# Side-chain variants of an antibody Fv against a DUF1573 protein

The target is a DUF1573 domain-containing protein from Bacteroidota. Its site consists of β-strands and adjoining loops.

Target sequence: MKKILFFLLAVTFGFVAQAQNKAEIKFVTEEIDYGTIKQGADGLRVFEFKNTGKAPLVISGAASSCGCTVPSYPKDPIAPGATGKIEVKYDTQRVGAIAKTILVTSNATDTPSIALRIKGKVEANN

Starting Fv: VH: QVQLVQSGAEVKKPGASVKVSCKASGYTFTDYNIHWVRQAPGQGLEWVGWIIPKHGVTFYAQKFRGRVTMTRDTSISTAYMELSRLRSDDTAVYYCARALRIGEMGTVLYWGRGTLVTVSS VL: QAVLTQPPSVSGAPGQRVTISCTGSSSEIADDSDFHWYQQLPGTAPKLLIYGNNKRPSGVPDRFSGSKSGTSASLAITGLQAEDEADYYCQSDEENVNRMVFGGGTQLTVL

Computed backbone of the complex, before any changes:
């Protein structure tokens, strides 16, 4: 009786201890399609996410391959269960295909980096 | 005022490991990404990988996966590249280089002077 | 198979114009990839010369210019000078994993 009860408590304490250290991030979508847009159109798009963990989520950076794609992210910690936004501004003066990746880094334990993608096409003005 | 100061030249035997350091100054170390690029004698530039110093996230060129480890110590603004199981064709100058802008990974602006690693039997 | 192909060498006389090509593999280089150029003087680290296809960092003279056509790029040097004798590397910022890809390099000789 007492030995079995102690064994069960030890197992449950192990699981609880691991769960207390996790921030987690989940995006509504990891890809946004601009579709076909005209040169100079609005280049701002928003990737919404939620902290699905039990620790504060801290976004440490958002990076792209070039200055044509300017990401921004919240600087303050995101509380457990709260939401946030990664804003991405594409330079729509660039005619042609859109195919860029934004790397978002955070203290999320399972996904410390996530690739967000934008796609589409900018058509030249008449 | 941006400087990347690398550790001195090293001579190693095949099968050994080498760890090259890159101490940054003149900017906020955790704001900019660091690339490692090597150049064998008389050869071109070869990208090895990058590190994001704020969290230590890395990405390595396929050729070096399983042999390279990139780390950093943010308390002393220093990035490291360790290459294991060295071969003679790993003889090269190893450069660290800092990204052009915050939030950009595709271009580097500031380069270290390089660290010659010689692998000889 | 090279992802970015450059001629191994080019030459020109002082005051002349030279161009250095950088041909990207259409299977490896996306249509919206940017090209960057580095100059490496003998015995020195590379130096950023052109970024974002055609932009110059501070301190780079305007006789250096870059252009892009599809998945290929070109560096032009006008008013060629003796100190331009160097190796020149093109580089693309491959988007899928934000990796750097370098061309094989071009040795410029000033005659």
């Amino acid at each position: 009786m007492k030995k079995i009860l102690f064994f069960l408590l030890a197992v449950t304490f192990g699981f609880v201890a691991q769960a207390q250290n996790k921030a987690e991030i989940k995006f509504v979508t990891e890809e946004i399609d601009y579709g076909t847009i005209k040169q100079g159109a609005d280049g701002l798009r928003v990737f919404e996410f939620k902290n699905t963990g039990k620790a504060p989520l801290v976004i440490s950076g958002a990076a792209s391959s070039c200055g044509c794609t300017v990401p921004s992210y919240p600087k303050d910690p995101i509380a457990p269960g709260a939401t946030g936004k990664i804003e991405v501004k594409y330079d729509t003066q660039r005619v042609g295909a859109i195919a860029k990746t934004i790397l978002v880094t955070s203290n999320a334990t399972d996904t410390p980096s996530i690739a967000l993608r934008i796609k589409g096409k900018v058509e030249a003005n008449n | 005022q941006v400087q990347l100061v690398q550790s001195g030249a090293e001579v190693k035997k095949p099968g050994a490991s080498v760890k090259v350091s890159c101490k940054a100054s003149g900017y906020t170390f955790t704001d900019y990404n660091i690339h490692w690029v090597r150049q064998a004698p008389g050869q071109g530039l070869e990208w090895v990988g990058w590190i994001i110093p704020k969290h230590g996230v890395t990405f390595y060129a396929q050729k070096f996966r399983g042999r390279v480890t990139m780390t950093r110590d943010t308390s002393i603004s220093t990035a490291y590249m360790e290459l294991s199981r060295l071969r003679s064709d790993d003889t090269a100058v190893y450069y660290c280089a800092r990204a052009l802008r915050i939030g950009e990974m595709g271009t580097v602006l500031y380069w270290g002077r390089g660290t010659l690693v010689t692998v000889s039997s | 198979q090279a992802v970015l192909t450059q001629p191994p060498s080019v030459s020109g006389a002082p005051g002349q114009r030279v161009t250095i090509s950088c041909t990207g593999s259409s299977s490896e280089i996306a249509d919206d990839s940017d090209f960057h150029w580095y100059q490496q003087l003998p015995g020195t680290a590379p130096k950023l010369l052109i970024y974002g296809n055609n932009k110059r960092p501070s301190g780079v003279p305007d006789r250096f210019s870059g252009s892009k056509s599809g998945t290929s790029a070109s560096l032009a040097i006008t008013g060629l000078q003796a100190e331009d004798e160097a190796d020149y590397y093109c580089q693309s910022d491959e988007e899928n994993v934000n990796r750097m890809v370098f061309g094989g390099g071009t040795q410029l000789t000033v005659l």

Numbering is sequential along each chain. Antibody residues are marked HC (heavy chain) or LC (light chain), and unmarked residues belong to the target. Initially, the heavy chain meets Ser60, Ala63 to Cys66, Leu103 and Thr105, while the light chain meets Ser65, Arg94 and the strand from Ala97 to Thr101. All structures and outcomes here are computed predictions, unverified by experiment. Each design is built on and compared with the best so far, the incumbent.

## 1. Phenylalanine in place of LC Asp32

The binder with this CDR-L1 swap is a weaker predicted hit than the incumbent. The aspartate forms a salt bridge with Lys100 and a hydrogen bond to the Ala99 backbone. Phenylalanine's side chain can do neither, which may explain the loss, although the variant cannot be placed reliably on the target.

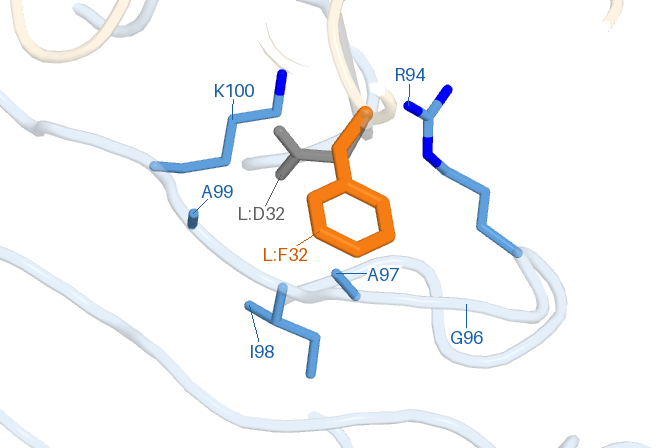
LC Asp32 (gray) and its phenylalanine replacement (orange) are overlaid in the earlier pose, with target Arg94, Ala99 and Lys100 in blue. Dashes in these pictures mark polar contacts in a single prediction; some don't hold up in repeat predictions, and the text doesn't count them.

## 2. Leucine in place of LC Asn98

With this CDR-L3 swap, the binder is predicted to outperform the incumbent by a wide margin. Asparagine only grazes Thr101 and Leu103, whereas leucine rests against Ser64, Ser65 and Thr101. LC Glu95 also gains a hydrogen bond to the Thr101 backbone. Better nonpolar filling here apparently outweighs packing lost at HC Met105 and LC Asp93. The swap is kept.

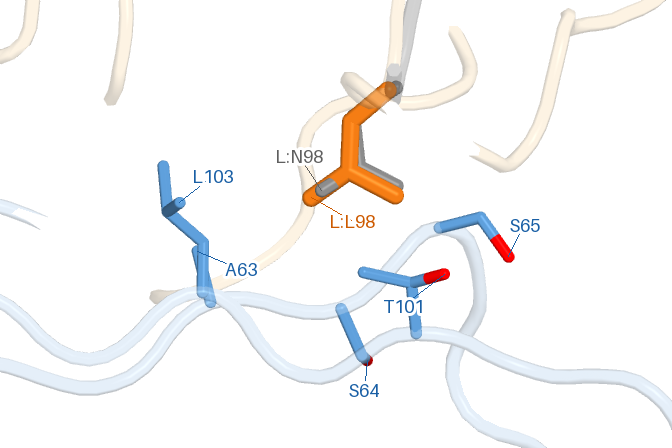
Leucine in place of LC Asn98 is shown with Ser64, Ser65, Thr101 and Leu103.

## 3. Aspartate in place of HC His55

This CDR-H2 variant's affinity is estimated to be higher than the incumbent's. Both residues lie against Ser60 and hydrogen-bond to it, but aspartate also bonds to Thr105. A carboxylate plausibly suits these neighboring hydroxyl groups. The swap is carried forward.

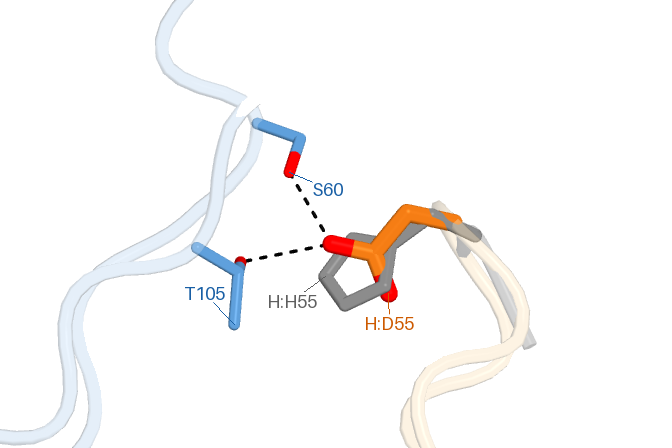
Aspartate in place of HC His55 is shown with Ser60 and Thr105.

## 4. Glutamine in place of HC Ile52

The binder with this CDR-H2 swap is a weaker predicted hit than the incumbent. Isoleucine brushes Leu103 and Thr105, while glutamine hydrogen-bonds to Thr105. Although HC Met105 and LC Asp32 gain packing, LC Glu95 loses its Ser65 hydrogen bond and Lys100 salt bridge. These distant losses may outweigh the gains, and the swap is set aside.

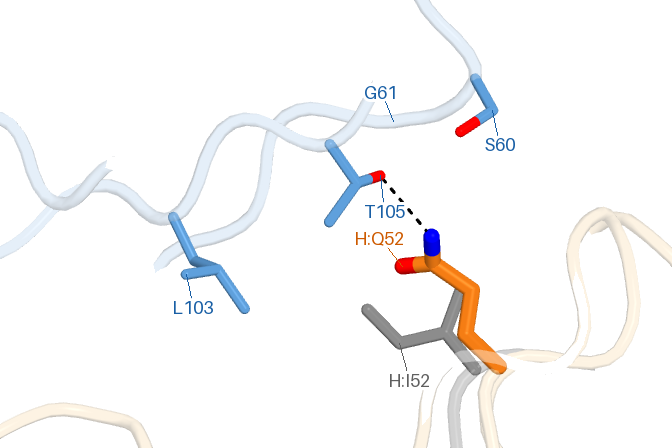
Glutamine in place of HC Ile52 is shown with Ser60, Leu103 and Thr105.

## 5. Swaps in CDR-L1 and CDR-L3

With glycine in place of LC Asp32, threonine of LC Ser33, asparagine of LC Glu95 and leucine of LC Asn96, the binder is expected to underperform the incumbent. LC Gly32 keeps only a backbone hydrogen bond to Lys100, and LC Asn95 only one to Thr101. LC Leu96 loses the bond to Arg117, while LC Thr33 stays peripheral. Removing acids near Lys100 is a likely cost, but no swap is isolated. None is kept.

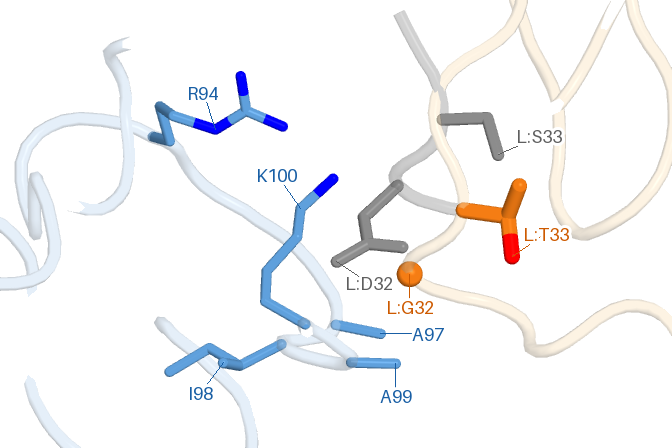
Glycine in place of LC Asp32 and threonine in place of LC Ser33 are shown with Arg94 and Ala97 to Lys100.

## 6. Asparagine in place of HC Thr107

This CDR-H3 variant's affinity is estimated to be lower than the incumbent's. Threonine scarcely reaches Ser65, and asparagine makes no lasting target contact. The contacts do not explain the decline.

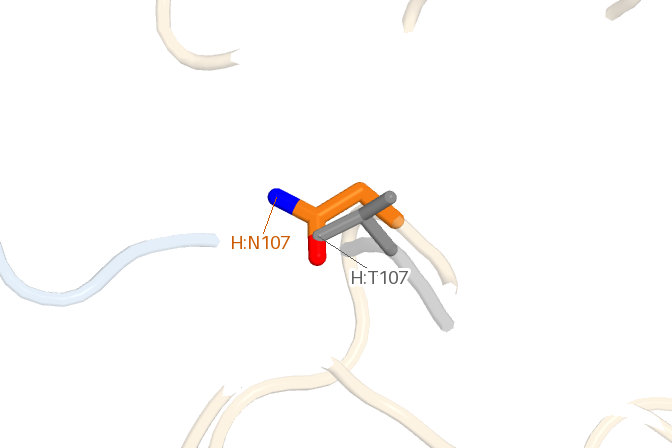
Asparagine in place of HC Thr107 is shown with no target residue near enough to draw.

## 7. Swaps in CDR-H2, CDR-H3 and CDR-L3

The binder with glutamine in place of HC Ile52, isoleucine of HC Val57, leucine of HC Met105 and tyrosine of LC Asp93 is a stronger predicted hit than the incumbent. HC Leu105 retains the backbone bond with Ser64 and adds packing against Ala63, Ser64 and Leu103. LC Tyr93 leans on Ser65, which aspartate hardly reaches. HC Gln52 bonds to Thr105 while HC Asp55 ceases to, and HC Ile57 covers Thr105 as valine does.

Closer packing may offset contacts lost at HC Glu104 and HC Gly106. Credit cannot be apportioned, and HC Gln52 alone is unfavorable in design 4. All four swaps are carried forward.

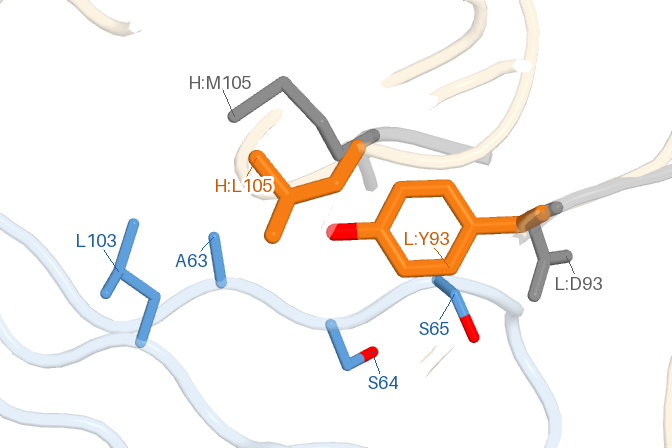
Leucine in place of HC Met105 and tyrosine in place of LC Asp93 are shown with Ala63 to Ser65 and Leu103.

## 8. Threonine in place of LC Glu95

With this CDR-L3 swap, the binder is predicted to fall far short of the incumbent. Glutamate forms a salt bridge with Lys100 and hydrogen bonds with Ser65 and Thr101, whereas threonine holds no persistent contact. It probably lacks both the reach and the charge for this network, and contacts regained elsewhere do not compensate.

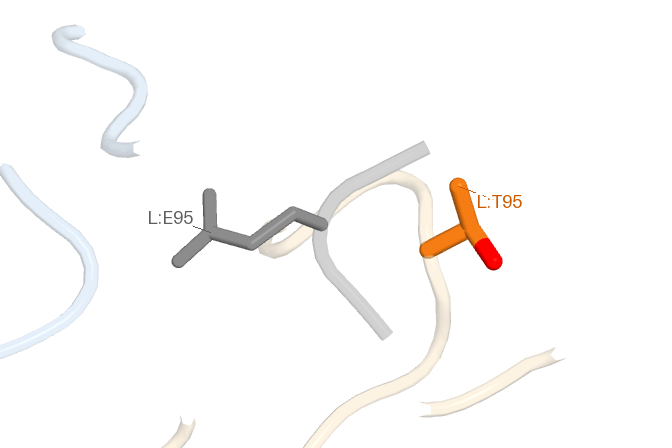
Threonine in place of LC Glu95 is shown with the old binder laid onto the new pose and no target residue within drawing range.

## 9. Swaps in CDR-H3, CDR-L1 and CDR-L3

For the variant with valine in place of HC Leu105, tyrosine of HC Gly106, glutamine of LC Asp32 and tyrosine of LC Glu95, estimated affinity is far lower than the incumbent's. No dependable pose emerges, so the new contacts are unknown. Losing both acidic partners of Lys100 is a plausible cause, though the shorter HC Val105 or bulky HC Tyr106 could contribute.

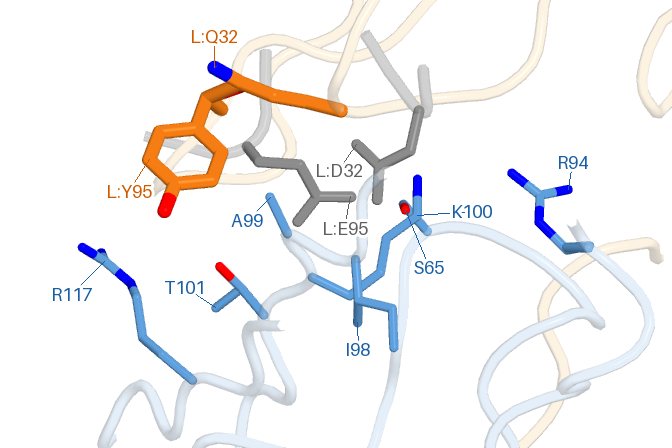
Glutamine in place of LC Asp32 and tyrosine in place of LC Glu95 are overlaid in the earlier pose with Ser65, Arg94, Lys100 and Thr101.

## 10. Swaps in CDR-H2, CDR-H3 and CDR-L1

The binder with asparagine in place of HC Ile57, arginine of HC Glu104, glutamate of HC Gly106 and glycine of LC Asp32 is a much weaker predicted hit than the incumbent. HC Asn57 trades Thr105 packing for a hydrogen bond to Ser113, while HC Arg104 and HC Glu106 engage the loop from Ser65 to Gly67. LC Gly32 gives up packing along Ala97 to Ala99, both Lys100 salt bridges vanish, and HC Leu105 no longer rests on Leu103. The new loop contacts seem a poor exchange for these strand contacts.

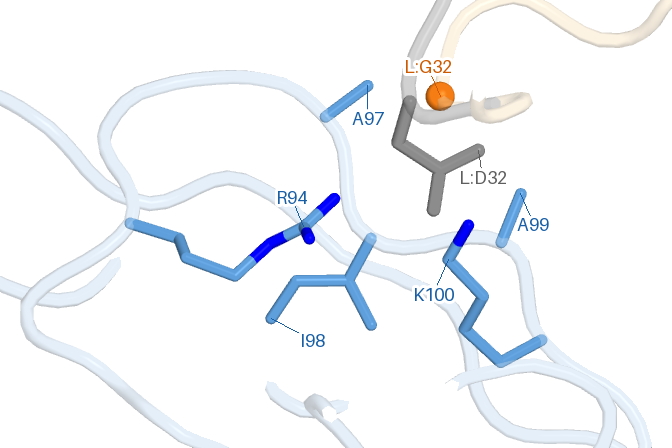
Glycine in place of LC Asp32 is shown with Arg94 and Ala97 to Lys100.

## 11. Aspartate in place of HC Gly103

With this CDR-H3 swap, the binder is expected to roughly match the incumbent. The backbone bond with Ser64 survives, and aspartate adds contact with Ala62 and Ala63. There appears to be room for this side chain but little benefit, and glycine stays.

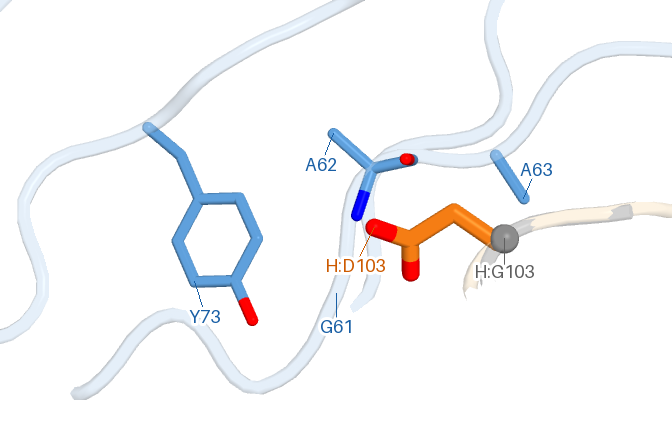
Aspartate in place of HC Gly103 is shown with Ala62, Ala63 and Tyr73.

## 12. Adjacent swaps in CDR-H3

For the variant with valine in place of HC Ile102, aspartate of both HC Gly103 and HC Glu104, and tyrosine of HC Leu105, estimated affinity is lower than the incumbent's. HC Tyr105 keeps leucine's contacts, reaches Ser65 and bonds to the Thr101 backbone. HC Asp103 preserves the Ser64 backbone bond, and the other swapped positions make little or no contact before or after. These contacts leave the decline unexplained.

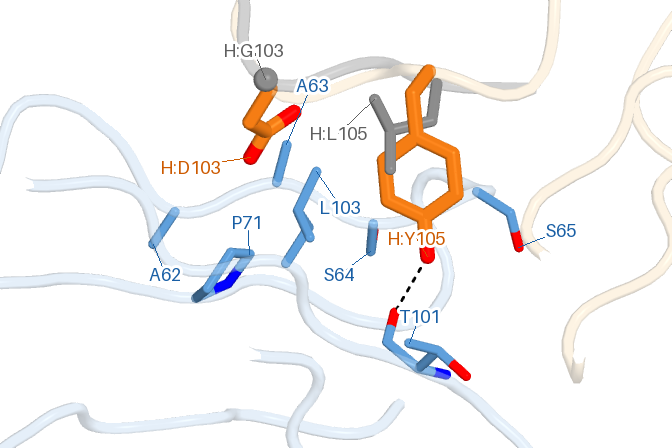
Tyrosine in place of HC Leu105 and aspartate in place of HC Gly103 are shown with Ala62 to Ser65, Thr101 and Leu103.

## 13. Proline in place of LC Asp31

The binder with this CDR-L1 swap is predicted to be a comparable hit to the incumbent. Either residue merely skims Ala97, suggesting that this acid contributes little. The incumbent stands.

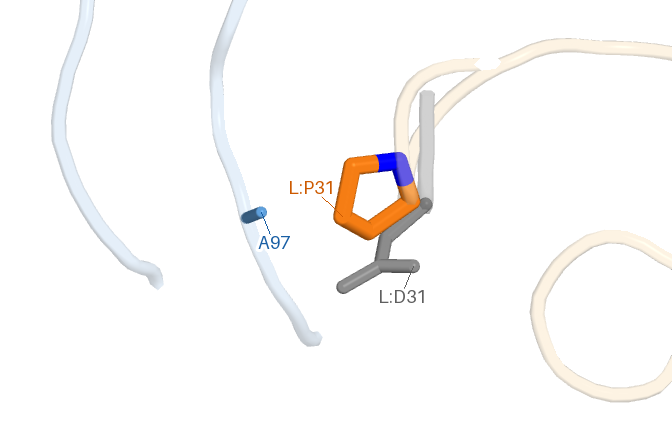
Proline in place of LC Asp31 is shown with Ala97.

## 14. Threonine in place of HC Leu105

With this CDR-H3 swap, the binder is predicted to underperform the incumbent. Threonine keeps the backbone pairing with Ser64 and adds a hydrogen bond there, but loses leucine's packing against Ala63, Ser64 and Leu103. A small polar side chain probably covers this largely nonpolar patch less well.

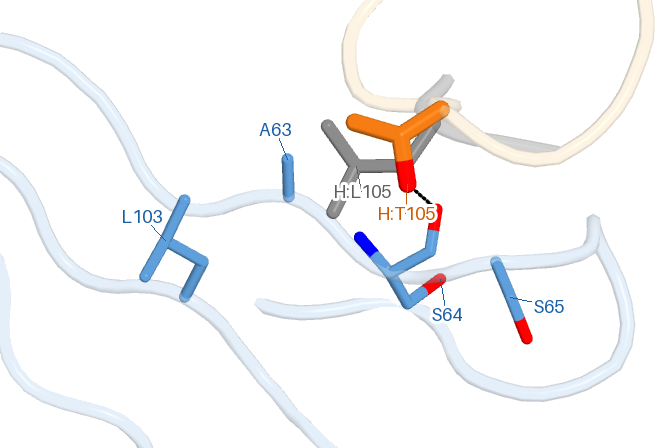
Threonine in place of HC Leu105 is shown with Ala63 to Ser65 and Leu103.

## What the predictions favor

The best is design 7, which includes the swaps from designs 2 and 3 and is predicted to be far better than the start.

Final Fv: VH: QVQLVQSGAEVKKPGASVKVSCKASGYTFTDYNIHWVRQAPGQGLEWVGWIQPKDGITFYAQKFRGRVTMTRDTSISTAYMELSRLRSDDTAVYYCARALRIGELGTVLYWGRGTLVTVSS VL: QAVLTQPPSVSGAPGQRVTISCTGSSSEIADDSDFHWYQQLPGTAPKLLIYGNNKRPSGVPDRFSGSKSGTSASLAITGLQAEDEADYYCQSYEENVLRMVFGGGTQLTVL

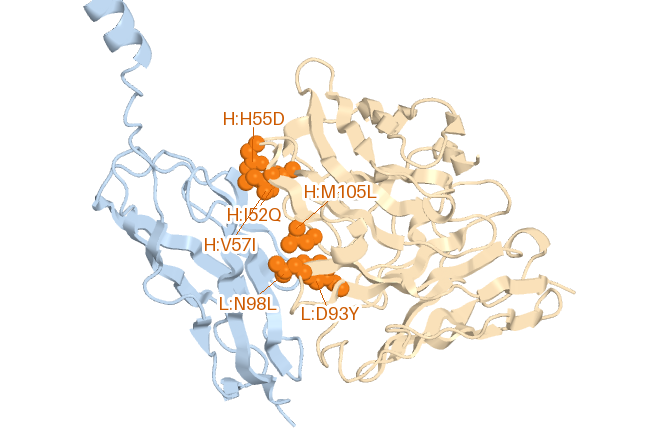
The final complex shows the target in pale blue and the binder in pale orange, with side chains changed from the start as orange spheres.

The predictions favor acids facing the target's basic residues: LC Asp32 and LC Glu95 at Lys100, and LC Asp34, never varied, at Arg94. They favor leucine at LC 98, against Thr101, and at HC 105, against Ala63 and Leu103, with HC Trp50 also covering Leu103. The backbones of HC 103 and HC 105 pair with Ser64, and aspartate at HC 55 suits Ser60. HC Gln52, HC Ile57 and LC Tyr93 are supported only as part of a combination.

The predictions disfavor removing the acids at LC 32 or LC 95, putting threonine at HC 105, and giving up the Lys100 network for contacts elsewhere. Extra contacts alone do not reliably improve predicted binding.